# Mutating a minibinder against a transposase zinc-finger protein

A tryptophan, the bulkiest of side chains, sits on a helix of the target, a transposase IS204/IS1001/IS1096/IS1165 zinc-finger domain-containing protein from Gammaproteobacteria. Facing it is an 86-residue helical minibinder.

Target: MNDKDLYQQILGIPKPWSVTDVGLKLDGGKIEVRVSAPSSADMHCPVCQKVCPRHDKRERRWRHLDTCQYQTVLVAQVPRVKCEEHGIKQINVPWAEERSRFTALFEILVIDWLKEASVSAVARQLDIRWE

Starting binder: QNKKAFYHYDLMSIYLYLQSRKVKDRKKKRELRKLLREQEREQRRLRKMRIELKKNPSPEIRKAVEKQAESEFDIMSEIVKVINEN

Predicted starting complex, target first:
Amino acid sequence: MNDKDLYQQILGIPKPWSVTDVGLKLDGGKIEVRVSAPSSADMHCPVCQKVCPRHDKRERRWRHLDTCQYQTVLVAQVPRVKCEEHGIKQINVPWAEERSRFTALFEILVIDWLKEASVSAVARQLDIRWE
Amino acid sequence: QNKKAFYHYDLMSIYLYLQSRKVKDRKKKRELRKLLREQEREQRRLRKMRIELKKNPSPEIRKAVEKQAESEFDIMSEIVKVINEN
């Protein structure tokens, strides 16, 4: 089985996006999961959903579910489009809310976990501060 | 208490545990219990090796950690396959 296909399934990443690389970065103690879409894929204005030409792209990083006890970071080159009505806008990506530094699944699972465990227990496990 | 939940020290493991609880098929449940126990054992091994890597950051220990992480990743992959099979 291809580890890229498996990660695509675990992350719930829909076409046209795909996992292109999975690597353990021991220097930073992280697993990096790289996701991209083909250059031929249509990109949509996040405001009106019209297909718009690409303007540029910027690398974005999101914390995802820790895997193998390593922090896991999803990395993608995210297009900005030029929308005639709304200007230059970053597209919506299927795995994260606008402006979030965390994948949507990360956020949902933390919320679900907090229903069953204390804030201090969750914070200790995730190595984050809640105050 | 929630001791078993806290022995899974990463969020992917918690996610897989919670997803496994949704499975109702008896054969799949038995297989998932086996895989989850195996995952728990491999997680403890990996944690010990990561502590050793911190103390002795050598290329040999780094490679051993990477190989152990691959083993744990393979078990998680099998758990996902069982959960998603029809």
């Amino acid at each position: 089985m291809n580890d890229k296909d498996l990660y695509q399934q675990i992350l719930g990443i829909p076409k046209p996006w795909s996992v292109t690389d999975v690597g353990l970065k021991l220097d930073g103690g992280k697993i990096e999961v790289r996701v991209s879409a083909p250059s031929s894929a249509d990109m949509h204005c996040p405001v009106c959903q019209k297909v718009c030409p690409r303007h540029d792209k910027r690398e974005r990083r999101w914390r995802h579910l820790d895997t193998c006890q390593y922090q896991t970071v999803l990395v993608a080159q995210v297009p900005r489009v030029k929308c005639e009505e709304h200007g230059i806008k970053q597209i919506n990506v299927p795995w994260a809310e606008e402006r979030s530094r965390f994948t949507a699944l990360f956020e949902i699972l933390v919320i679900d976990w907090l229903k069953e465990a204390s804030v201090s227990a969750v914070a200790r496990q995730l190595d984050i501060r809640w105050e | 208490q929630n001791k078993k939940a806290f022995y899974h020290y990463d969020l992917m493991s918690i996610y897989l545990y919670l997803q496994s609880r949704k499975v109702k098929d008896r054969k799949k449940k038995r297989e998932l219990r086996k895989l989850l126990r195996e995952q728990e054992r491999e997680q403890r091994r990996l944690r010990k090796m990561r502590i050793e890597l911190k103390k002795n950051p050598s290329p040999e220990i780094r490679k051993a950690v990477e190989k152990q992480a691959e083993s744990e990743f393979d078990i998680m992959s099998e758990i996902v396959k069982v959960i998603n099979e029809n």

All structures and outcomes here are computed, not measured. Each round mutates the incumbent, the best design so far, and is compared with it.

## Round 1: R26K

What is the predicted binding consequence of R26K? None. Neither arginine nor lysine at this helix 3 position keeps a steady hold on the target, and the positive charge is preserved. The incumbent stays.

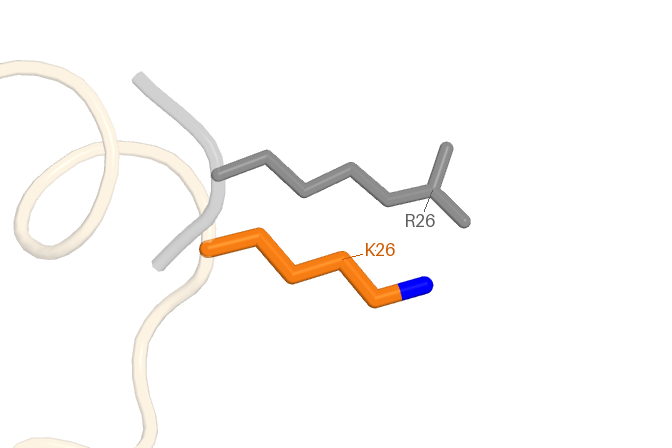
R26K, with no target residue near enough to draw; close-ups show old side chains gray, new ones orange and target residues blue. The close-ups each come from a single predicted structure, whose polar contacts are dashed; the text follows the consensus of the predictions, so the two can differ.

## Round 2: E72Y

If E72Y were the only difference, would predicted binding remain the same? No, it would decrease. The binder's E72, on helix 4, rests against the target's C68. With tyrosine, the binder cannot be placed reliably, perhaps because the ring crowds that loop. The mutation is dropped.

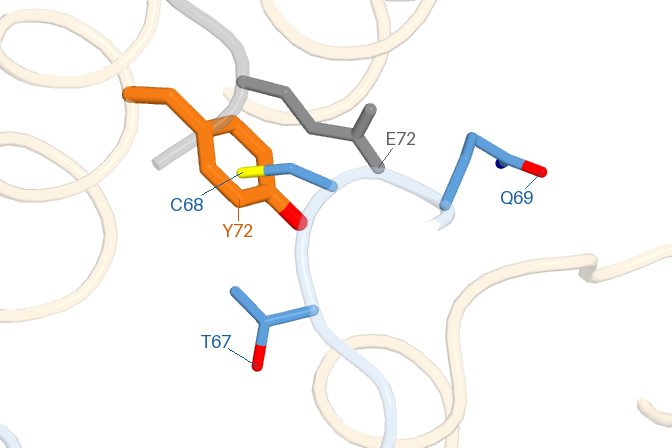
E72Y beside the target's T67, C68 and Q69.

## Round 3: Q43H

Is the Q43H variant a weaker or stronger predicted partner? Apparently neither. Histidine on helix 3 preserves the backbone hydrogen bond to the target's Q69 and adds packing there. Binder F73 gains target I31, while binder R62 loses target L26. The glutamine stays.

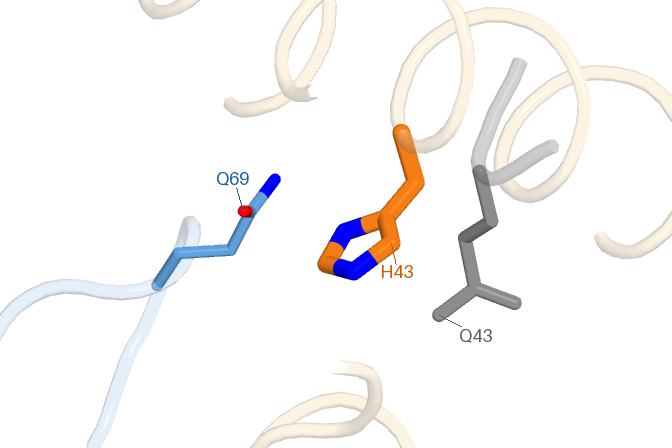
Q43H beside the target's Q69.

## Round 4: M12W/R47Y

Does M12W/R47Y leave predicted binding unchanged? No, it goes down, and the modelled arrangement becomes uncertain. The binder's M12, on helix 2, nestles among target I10, L65 and T67 and bonds backbone to backbone with D66. Binder R47, on helix 3, only grazes target Q69. Tryptophan may be too bulky for methionine's niche, but neither mutation is tested alone. Both are dropped.

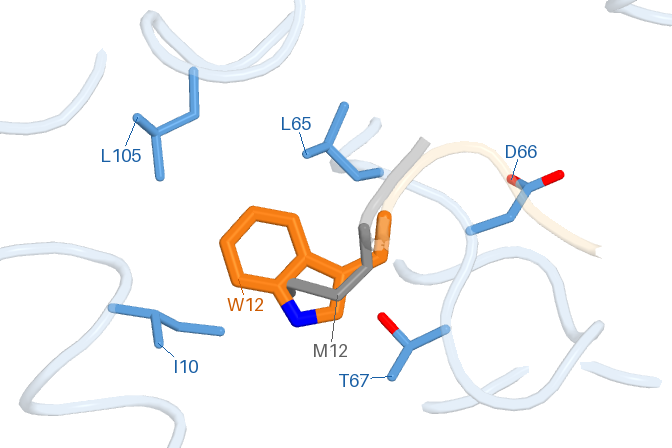
M12W among the target's I10, L65, D66, T67 and L105.

## Round 5: L11G

For predicted binding, is L11G an upgrade or a downgrade? Neither; a sideways move. This is surprising, since the leucine on helix 2 fills a hydrophobic patch of target L65, F106, L109, W113 and L126, which glycine hardly reaches. New contacts may compensate: binder L18 meets target W113, and binder K22 forms a salt bridge with target D112. The leucine stays.

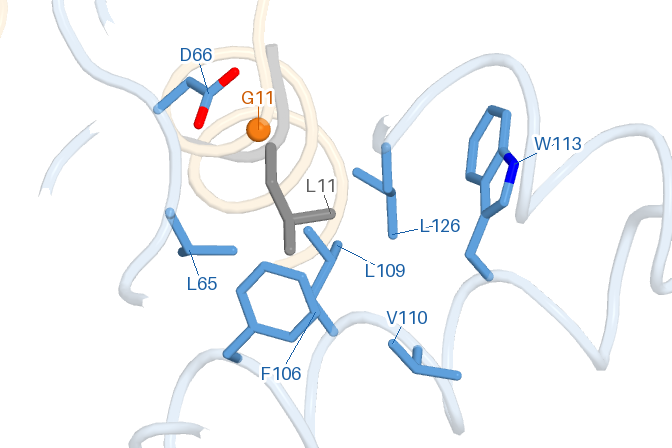
L11G facing the target's L65, F106, L109, W113 and L126.

## Round 6: E72W

What, does E72W do to predicted binding? Weakens it. Like tyrosine, tryptophan replaces glutamate's contact with target C68 and leaves the binder's placement in doubt. Both results suggest too little room for a ring, though the lost charge could also matter. The glutamate stays.

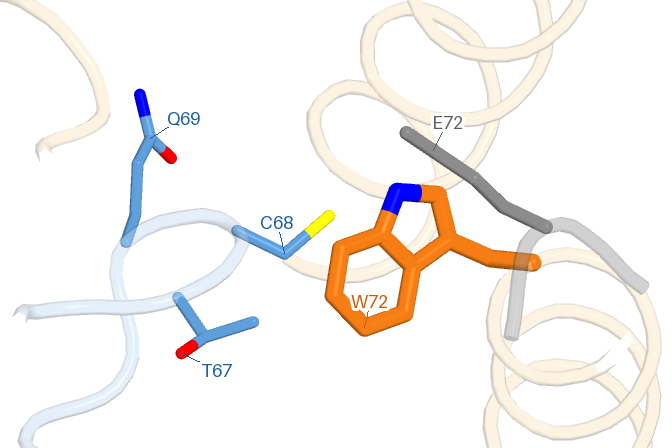
E72W beside the target's T67, C68 and Q69.

## Round 7: R62Y

With R62Y alone, would predicted binding remain the same? Yes, about the same. Tyrosine on helix 4 leans on target L26, as arginine does, so either seems able to cover that leucine. Binder V65 gains the target's Y70, while binder I14 loses target W113. The incumbent stands.

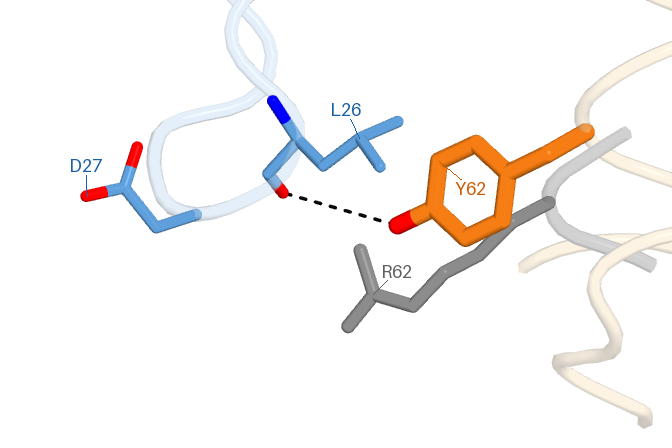
R62Y near the target's L26 and D27.

## Round 8: E70Y

Does E70Y make a weaker or stronger partner in the prediction? Stronger, it appears. The glutamate on helix 4 has no lasting contact, whereas tyrosine lies against target D3. Swapping an acid for a neutral ring near an aspartate plausibly eases repulsion and adds packing. Binder Y7 also gains target Q125, and binder F73 gains target L24. This becomes the incumbent.

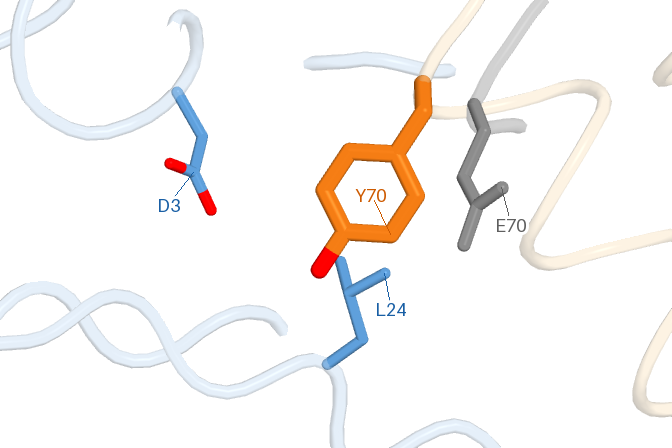
E70Y near the target's D3 and L24.

## Round 9: L11F/E66K

Is predicted binding unchanged by L11F/E66K? No, it goes down. Phenylalanine on helix 2 reaches target Q125 but gives up F106 and a backbone hydrogen bond to D66. On helix 4, lysine touches target L24 where glutamate touches L26. Both secondary gains from round 8 vanish, as does binder Y15's contact with target I10. Either mutation could be responsible, and neither is kept.

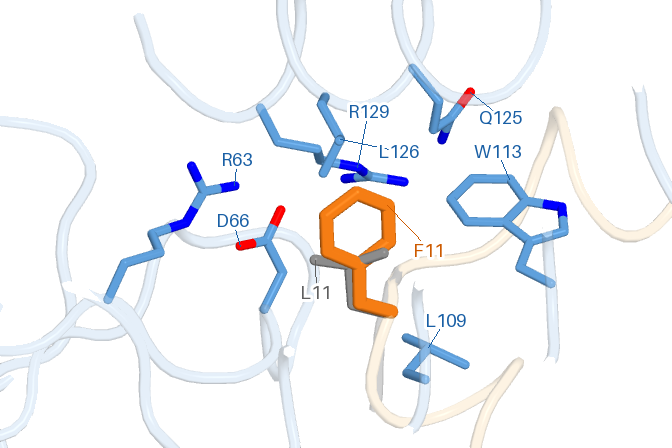
L11F among the target's D66, L109, W113, Q125 and L126.

## Round 10: L53Y

Is L53Y an upgrade or a downgrade for modelled binding? An upgrade. The leucine on helix 3 makes no stable contact, but tyrosine hydrogen-bonds to target D27. Its longer reach and hydroxyl, well suited to a carboxylate, probably explain the gain. Binder Y9 also meets target Q69. The mutation is carried forward.

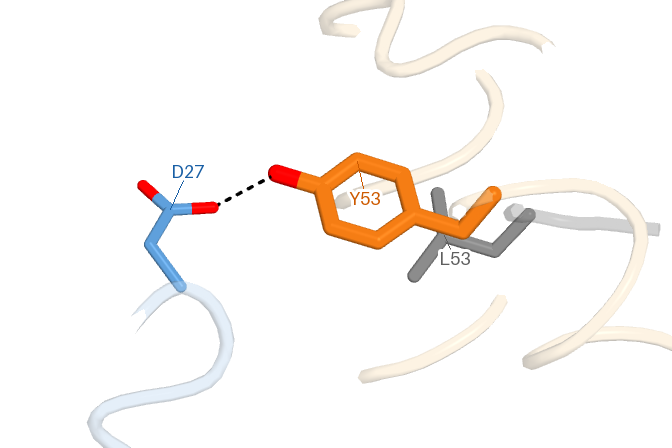
L53Y beside the target's D27.

## Round 11: Y15R

Which word describes the predicted effect of Y15R on binding? Decline, and a steep one. The tyrosine on helix 2 covers target I10, L65, L105 and L109. With arginine, no dependable arrangement emerges, probably because burying a charge among those hydrophobic side chains is costly. The tyrosine stays.

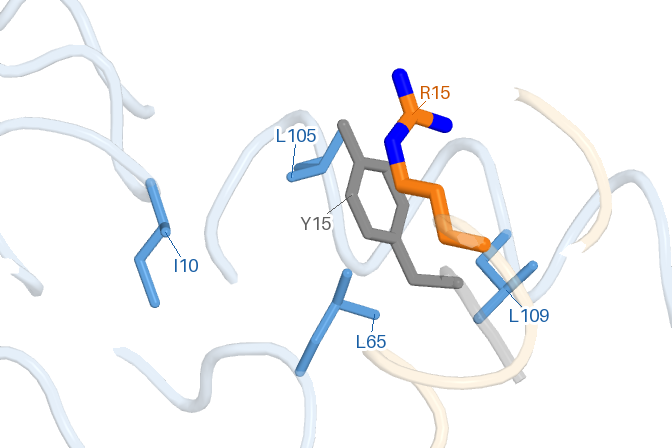
Y15R facing the target's I10, L65, L105 and L109.

## Round 12: Y70F

If only Y70F changed, would predicted binding hold steady? No, it would decrease. The binder's Y70 now rests on target L24, while phenylalanine settles against D3 instead. The hydroxyl seems to matter, but no hydrogen bond to the target explains why. The incumbent keeps its tyrosine.

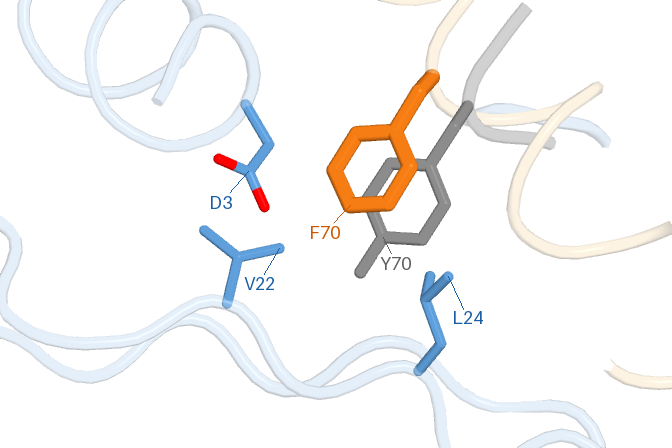
Y70F near the target's D3, V22 and L24.

## Round 13: D10E

Is the D10E variant expected to be a weaker or stronger partner? Weaker, it appears. Both acids, in the loop before helix 2, hydrogen-bond to the backbone of target C68 and Q69, but glutamate's packing shifts from D66 and T67 to T67 and C68. Binder A69 gains target C68, while binder Y9, Y15 and F73 lose target Q69, L109 and L6, respectively. The extra methylene may nudge the binder out of position. The aspartate stays.

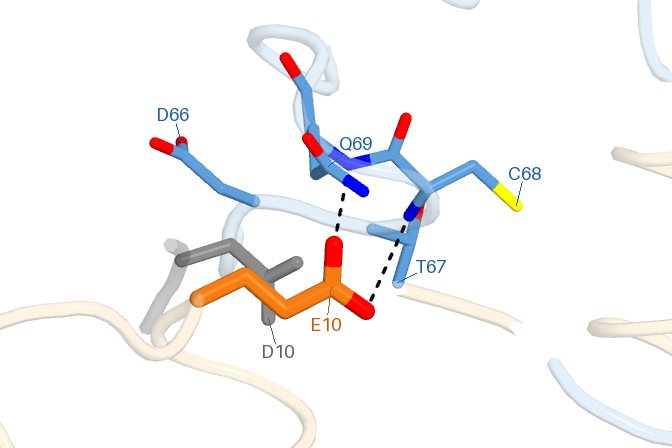
D10E along the target's D66, T67, C68 and Q69.

## Round 14: Y15R/F73V

Does Y15R/F73V leave modelled binding unchanged? No, it falls sharply, with no trustworthy placement. Besides losing Y15's hydrophobic contacts, the binder shrinks F73, which reaches from helix 4 to target D3, L6, Y7, L24, T67 and C68. Since Y15R alone causes a large drop, valine's share is unknown. Both are dropped.

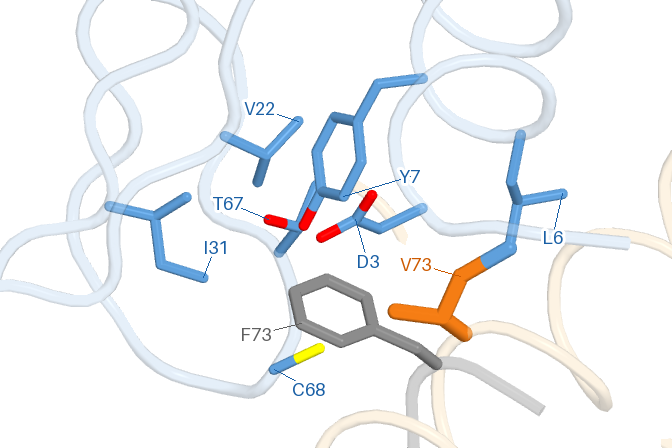
F73V among the target's D3, L6, Y7, V22, I31, T67 and C68.

## Round 15: A69I/S77L

For predicted binding, is A69I/S77L an upgrade or a downgrade? An upgrade. On helix 4, alanine only brushes target L24 and C68, whereas isoleucine presses against both and the target's Y70. Leucine gives up serine's hydrogen bond to the backbone of target N2 but lies along N2, D5 and L6. Binder F73 gains target V22, and binder Y9 loses target Q69. Fuller packing is the likely benefit, though the credit cannot be divided. Both are kept.

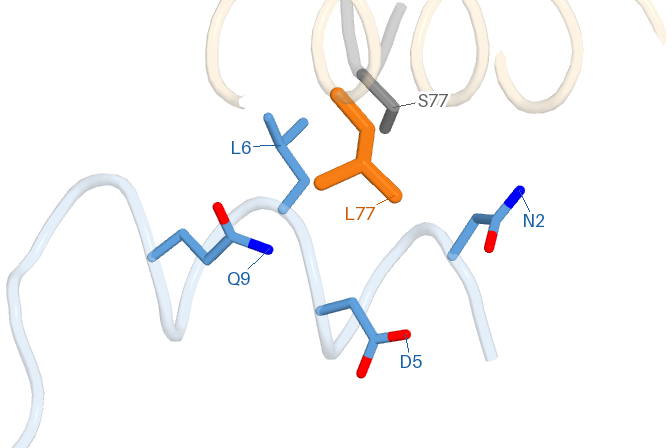
S77L beside the target's N2, D5, L6 and Q9.

## Round 16: I14F/K81N

What is the predicted binding consequence of I14F/K81N? Improvement. On helix 2, isoleucine touches target W113, and the broader phenylalanine covers L109 too. On helix 4, asparagine hydrogen-bonds to target Q9, which lysine merely skims. Binder Y9 and D10 gain packing against target Q69, while binder F6 loses target W113. Either mutation may help, and both are kept.

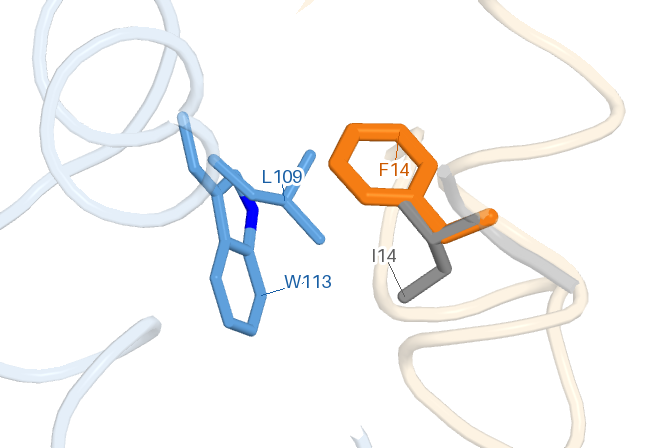
I14F against the target's L109 and W113.

## The resulting design

The best design carries I14F/L53Y/A69I/E70Y/S77L/K81N. It is predicted to bind far better than the start, with a confidently modelled interface.

Final binder: QNKKAFYHYDLMSFYLYLQSRKVKDRKKKRELRKLLREQEREQRRLRKMRIEYKKNPSPEIRKAVEKQIYSEFDIMLEIVNVINEN

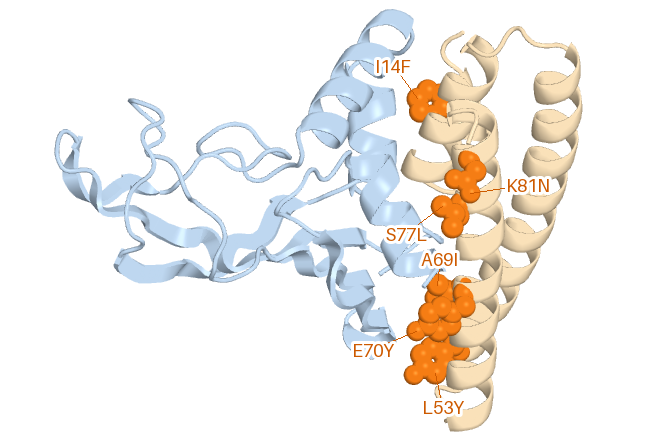
The final complex, with the target pale blue, the binder pale orange and side chains that differ from the start as orange spheres.

## What does this target want from a binder?

The predictions favor hydrophobic and aromatic side chains over the target's L65, L105, L109 and W113, supplied by binder L11, M12, F14 and Y15, although position 11 tolerates glycine. Along the target's D66–Q69 loop, they favor a short acid at binder position 10, with binder M12, Q43 and R50 adding hydrogen bonds.

On helix 4, the favored design spreads I69, Y70, F73 and L77 across the target's first helix and the region around its L24. At the rim, it offers polar partners: binder Y53 for target D27, and binder N81 for target Q9.

The predictions argue against arginine at binder position 15, large aromatics at 72, lengthening D10 and removing the hydroxyl from binder Y70. M12W/R47Y and L11F/E66K are disfavored as pairs.